Student: The target is the bacterial Coenzyme Q-binding protein COQ10 START domain-containing protein.

Target sequence: MKLFRFEAVQVIPAPIEKVWGFFSDPRNLKILTPPYMGFDILTPVSAQMEAGLIIEYTVRPLFGIPMQWVTEITHVAPLHFFVDEQRFGPYRFWHHRHEFEPIAGGVRMVDLVHYALPLPVLESTLHRWLVRPRIEEIFSFRRAKIIELFGPEP

Starting minibinder: NDGLDKLSPAELRAFVRFVYRQNRDDYREQGPGDERARRQFEEARAKLRELLGAAEFDRVAAEEDAASQ

The predicted pose of the binder on its target:
Amino acid sequence: MKLFRFEAVQVIPAPIEKVWGFFSDPRNLKILTPPYMGFDILTPVSAQMEAGLIIEYTVRPLFGIPMQWVTEITHVAPLHFFVDEQRFGPYRFWHHRHEFEPIAGGVRMVDLVHYALPLPVLESTLHRWLVRPRIEEIFSFRRAKIIELFGPEP
Amino acid sequence: NDGLDKLSPAELRAFVRFVYRQNRDDYREQGPGDERARRQFEEARAKLRELLGAAEFDRVAAEEDAASQ
């Protein structure tokens, strides 16, 4: 089974407390997700993220077909990083680390995703033509939305 | 459909089988009273049937249901 890696880096021109407050609030997850994904959170969600939090939602990752996704927030280090991992969903493996580093002029945010596909026999075709382009599209949307909310990168 | 035409008939069938199984198992786990899960499964079935074609989809779904017994 192949473990794929995706990384996106963005500098956000805002104080760490404001950036952390936005990204660590699970209610904001939908704001950063493209509308076509049909993102719909199915569980009660508080404003505060903590390790062990379970989030259940529906997404439409390919061809408008709905799929259940269950996420656990596995690690939270306030103002530094958090990790979300798939417990049930379309991937065989999904691990998303969100890192935040204060720098001159703002916060350097890193999205680091490790993922594996559920169908090894189709791995390269699905990844190349369907999965990787969707991940890139999602994070391009996320980047643009962050610019709208916080301003352009310095 | 972004990239659908890059799949062989066998690859498309395998994808449809996987997505069918995931949605069916979610619906079965939620139980008969969960209207949201029921509608999701119905919608997923319709879209998968459109992707693969009626006859082939019905065969794949029947095979999956038989294998889960």

Tutor: Every structure and binding effect here is a computational prediction, not a measurement.

Student: Does the binder mutation V19I increase predicted binding, decrease it or leave it unchanged?

Tutor: Essentially unchanged. Either side chain rests against the target's M67 from helix 1, so the extra carbon finds no new partner. The starting design remains the running best.

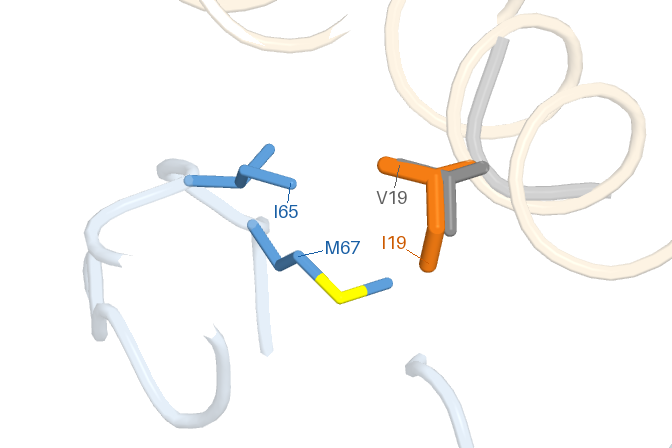
V19I near the target's I65 and M67, with the old side chain gray, the new one orange and target residues blue. In every panel, a dashed line is a polar contact in that particular model; the text counts only contacts that most of the models share.

Student: Does E43A leave binding intact?

Tutor: No, it impairs predicted binding. E43, in helix 2, forms a salt bridge with the target's R60. Alanine still touches the target's P66 but cannot pair with the arginine, which probably explains the loss. E43 stays.

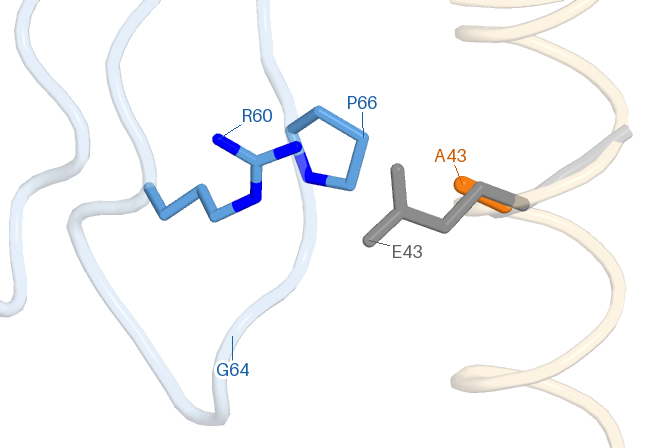
E43A with the target's R60, G64 and P66.

Student: I need a binder at least as good as the running best. Does V19K with D26Y clear that bar?

Tutor: No, it is predicted to fall short. In helix 1, Y26 removes a like-charge encounter with the target's E56 but loses a hydrogen bond to its Q68, while K19 sets a charge beside the target's nonpolar M67. The binder's D2 also loses its salt bridge to R134. Either mutation could be responsible, and neither is kept.

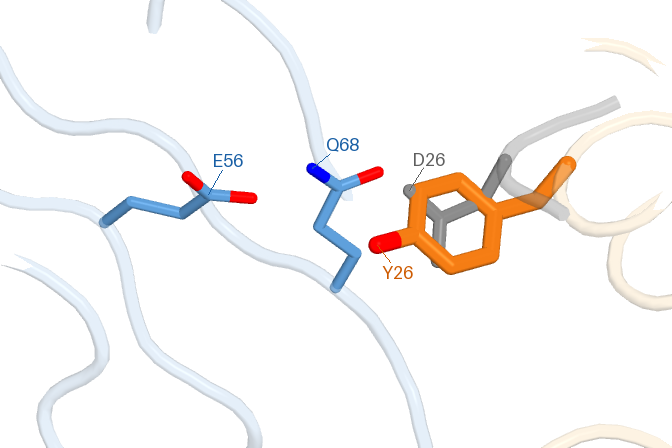
D26Y with the target's E56 and Q68.

Student: Is L4A likely to be harmful?

Tutor: No, it is predicted to be beneficial. In the binder's opening loop, both leucine and alanine touch the target's F63, so the contacts don't explain the gain. This candidate becomes the running best.

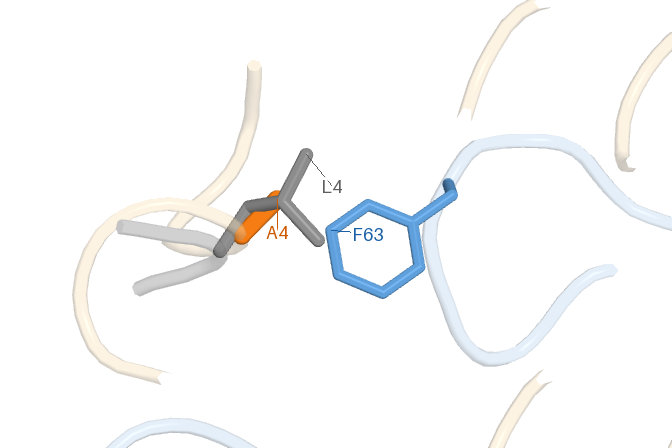
L4A beside the target's F63.

Student: If D2V and G3M were made, would binding suffer?

Tutor: Yes, in the model it would. M3 settles against the target's F63 and L130, which glycine only grazed. But V2 gives up the hold D2 had on F63, and the binder's L7 loses L130. The loop seems to trade contacts unfavorably, and both mutations are dropped.

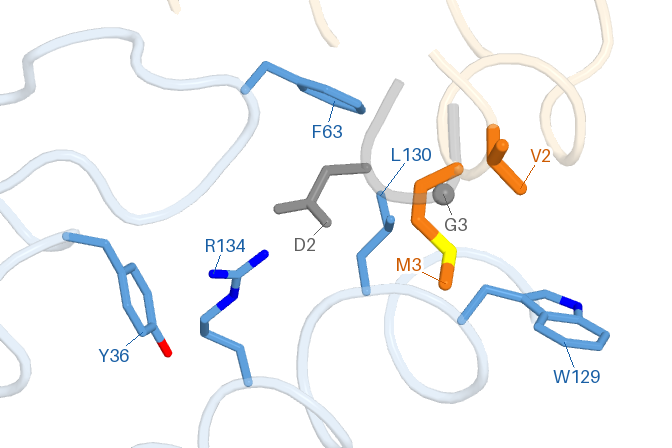
G3M and D2V near the target's F63, L130 and R134.

Student: Verdict on A14I with Q22M?

Tutor: Neutral, by prediction. In helix 1, isoleucine reaches the target's L119 and L122, which alanine hardly met. Methionine adds nonpolar contact around the target's G89 and P90 but forfeits glutamine's hydrogen bond to the G89 backbone. Gains and losses may cancel, and the running best stands.

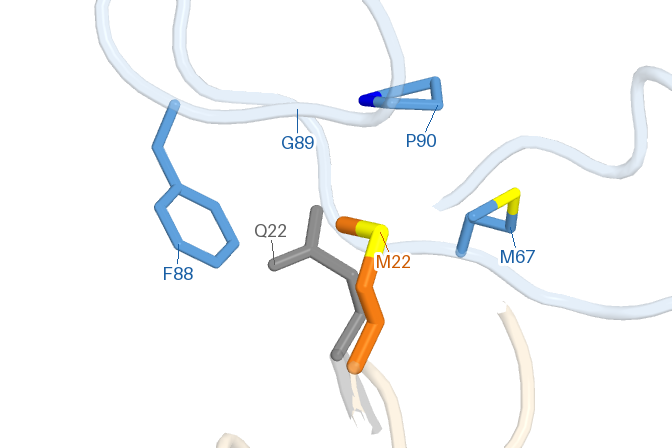
Q22M with the target's M67, G89 and P90.

Student: How would you classify the effect of E11Y with L48P?

Tutor: Predicted binding is greatly decreased, and no reliable bound arrangement emerges. E11 had hydrogen-bonded to the target's T125, and L48 had leaned on its I65. Proline may disrupt helix 2, or tyrosine may fit poorly in helix 1, but this candidate cannot separate the two. Both are discarded.

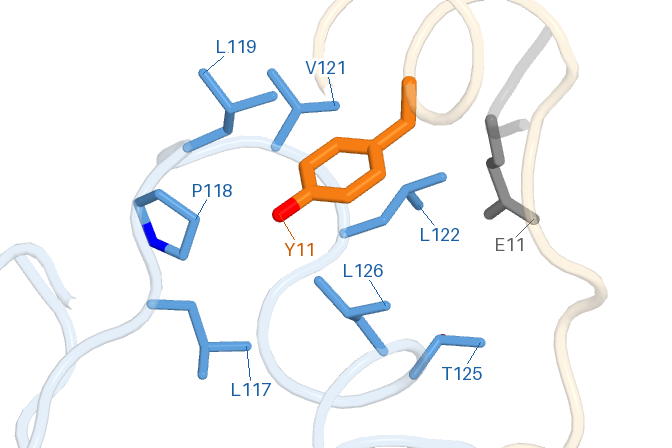
E11Y near the target's L122 and T125.

Student: Does binding survive R36L intact?

Tutor: No, it is computed to weaken. From helix 2, arginine's long side chain lies against the target's L42, which the shorter leucine scarcely reaches. Reach may matter more here than hydrophobicity, so R36 stays.

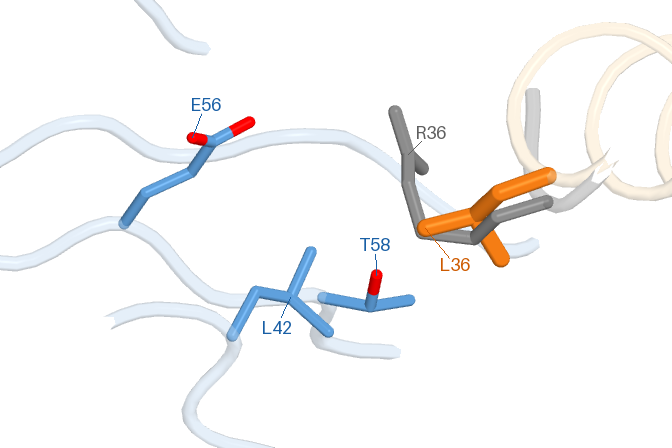
R36L with the target's L42, E56 and T58.

Student: Does F15I with E43F at least match the running best?

Tutor: No, the prediction puts it below. In helix 1, F15 spans the target's L62 and F63, whereas isoleucine loses L62 and picks up L126. F43 adds contact with the target's I65 but sacrifices the R60 salt bridge. That echoes E43A, though both mutations may contribute. Neither is kept.

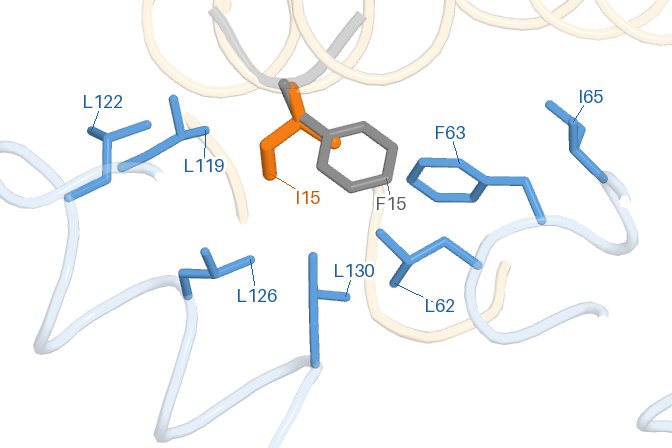
F15I among the target's L62, F63 and L126.

Student: Are D2Q and Q22K together likely to do harm?

Tutor: No, they are expected to help. D2 only rested on the target's F63, while Q2 contacts L62, F63 and R134, hydrogen-bonding to the F63 backbone and, through its own backbone, to R134. K22 still touches the target's M67 and G89 but loses the hydrogen bond there. A better-anchored loop is a plausible reason, though neither mutation is isolated. Both enter the running best.

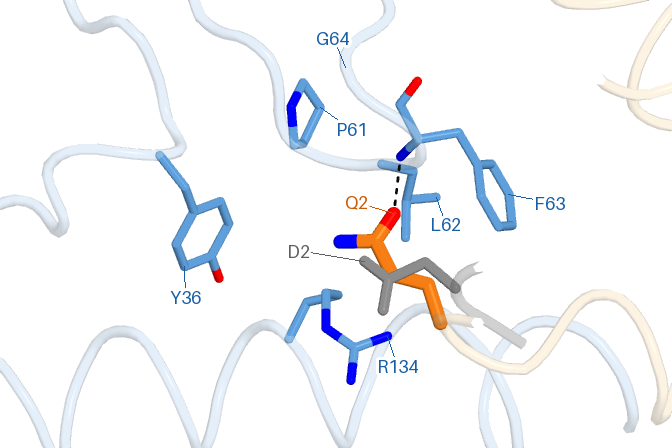
D2Q with the target's L62, F63 and R134.

Student: Would binding suffer with Q2R and K22Q?

Tutor: Yes, predicted binding would suffer. Q22 regains its hydrogen bond to the target's G89, but R2 loses the grip on L62 and F63 and brings a positive charge near the target's R134. That repulsion may contribute. Q2 and K22 stay.

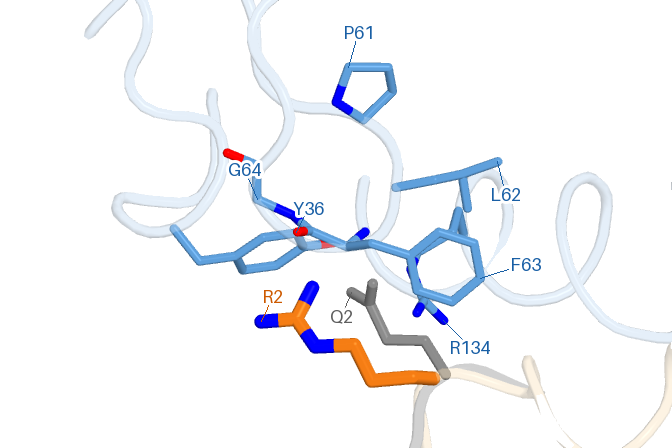
Q2R with the target's L62, F63 and R134.

Student: Your verdict on E43K?

Tutor: Detrimental, the model says. Lysine keeps contact with the target's P66 but replaces the R60 salt bridge with two neighboring positive charges. Like E43A, this suggests the position needs its acid, which is retained.

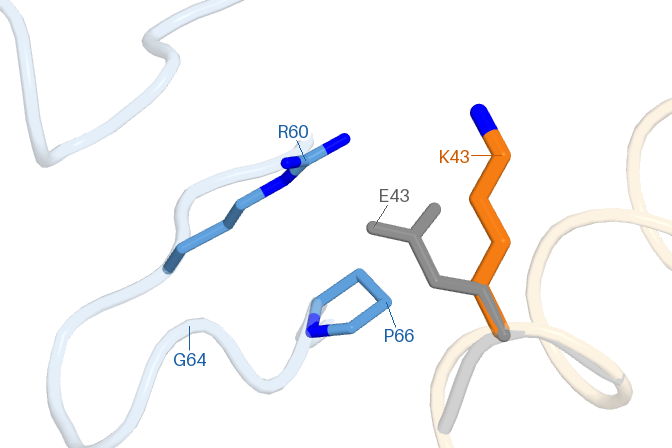
E43K with the target's R60 and P66.

Student: With F18M and D26L, does binding rise, fall or stay put?

Tutor: Predicted binding stays about the same. M18 covers the target's P118 and L119 from helix 1, as phenylalanine did. L26 meets the target's Q68 and F88, where aspartate only brushed Q68, while the binder's K22 loses M67. With no net gain, the running best is unchanged.

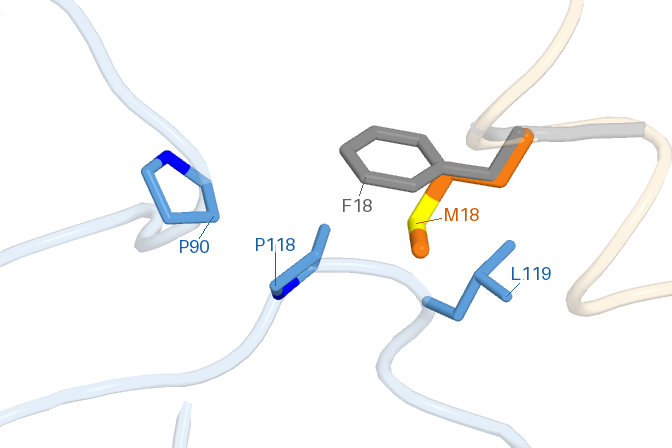
F18M with the target's P90, P118 and L119.

Student: Does S68A leave binding intact?

Tutor: Yes, essentially untouched in the prediction. This position in the binder's helix 3 has no lasting contact with the target as either residue, so little effect makes sense. S68 stays.

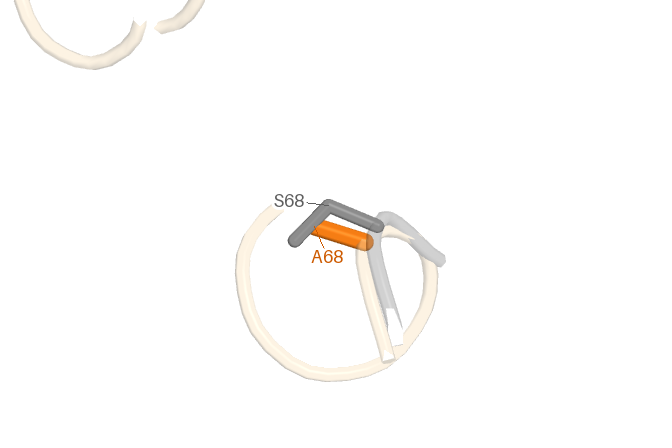
S68A, with no target residue close enough to be drawn.

Student: Is the candidate with N1V and G3L at least as good as the running best?

Tutor: No, it is predicted to fall far short. V1 skims the target's F63 as asparagine did, and L3 gains a firmer contact with L130. However, the binder's Q2 between them loses its hydrogen bond to F63 and its packing against F63 and R134. Bulkier neighbors may pull that anchor out of place, so both are rejected.

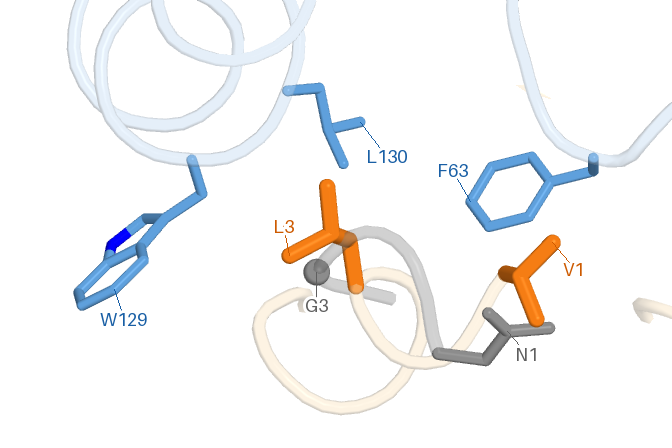
G3L and N1V near the target's F63, W129 and L130.

Student: Is Q2F with E43R likely to be harmful?

Tutor: Yes, very harmful by prediction. F2 keeps none of glutamine's contacts, and R43 faces the target's R60 with a like charge instead of a salt bridge. Two polar anchors go at once, which probably accounts for the size of the drop. Neither mutation is carried forward.

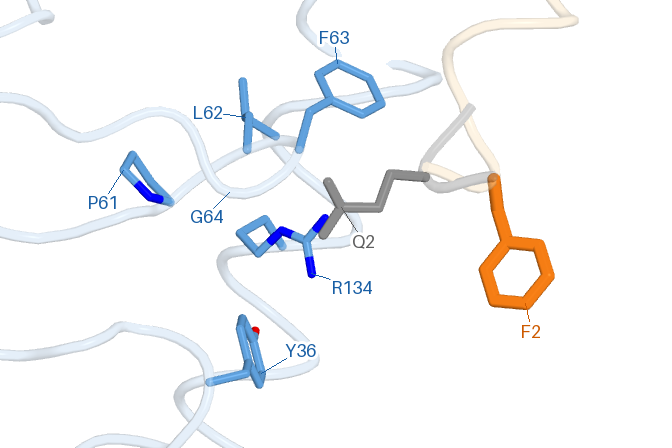
Q2F near the target's L62, F63 and R134.

Student: If A14I and D26Y were made, would binding suffer?

Tutor: No, predicted binding would improve. I14 fills out against the target's L119, V121 and L122, a nonpolar patch suited to a branched side chain. Y26 lies against the target's Q68 and hydrogen-bonds to it, and the binder's Q40 and K22 gain hydrogen bonds to Q68 and the G89 backbone, respectively. Each mutation appeared earlier with another partner and brought no improvement, so context seems to matter and neither earns sole credit. This is the new running best.

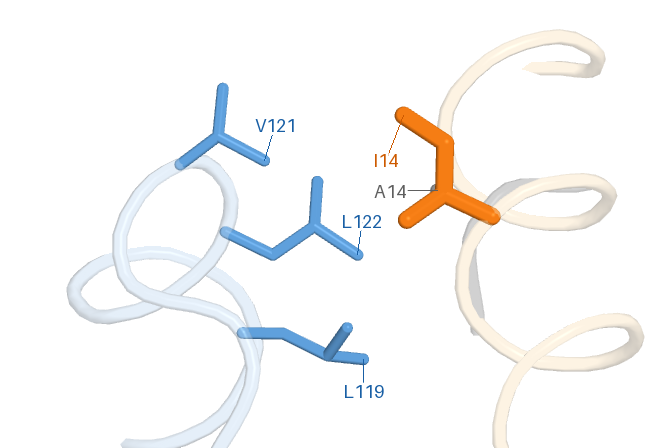
A14I with the target's L119, V121 and L122.

Student: And the verdict on F18I with K47M?

Tutor: Detrimental, as modelled. I18 keeps the target's L119 but loses P118, while M47, in helix 2, touches the target's G64 and I65 just as lysine did. The binder's Q2 also slips off L62. Poorer coverage at position 18 may matter, but the mutations are not separated. Both are dropped.

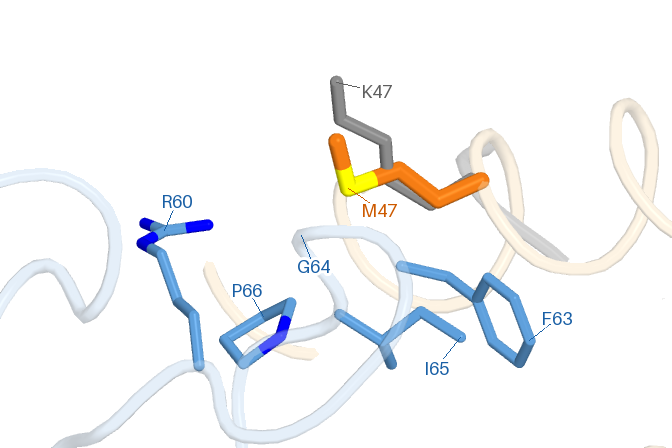
K47M with the target's R60, G64 and I65.

Student: Which design is best overall?

Tutor: The one carrying D2Q, L4A, A14I, Q22K and D26Y. It is predicted to bind far better than the start, with a confidently modelled interface.

Final sequence: NQGADKLSPAELRIFVRFVYRKNRDYYREQGPGDERARRQFEEARAKLRELLGAAEFDRVAAEEDAASQ

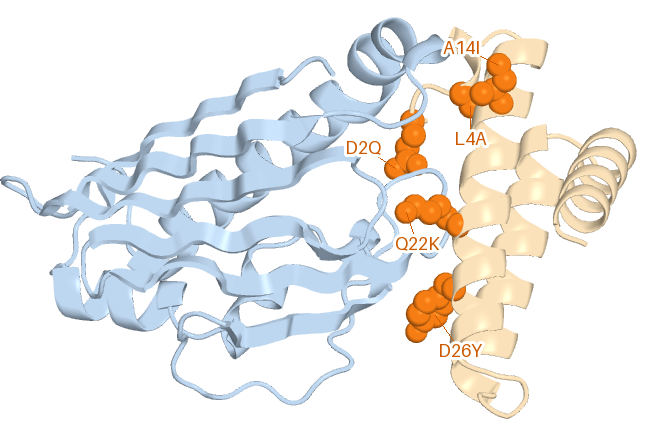
The final complex, with the target pale blue, the binder pale orange and side chains that differ from the start as orange spheres.

Student: What does this target want from a binder?

Tutor: The predictions favor nonpolar coverage held in place by polar anchors. On the binder's helix 1, F15 covers the target's L62, F63, L126 and L130, I14 meets the patch around L122, and a long nonpolar side chain at 18 spans P118 and L119. On helix 2, L48 and L51 rest on the target's I65 and F63, and the long R36 reaches L42.

Among the anchors, the best supported is an acid at binder position 43, facing the target's R60. The favored design also has Q2 bonding to the target's F63 and R134, E11 to T125, and Y26 and Q40 to Q68, with a small alanine at 4.

The predictions argue against positive charges facing R60 or R134 and against shortening R36. Judging from paired mutations, it also seems best to avoid bulk in place of G3, a nonpolar residue at 2 and proline within helix 2.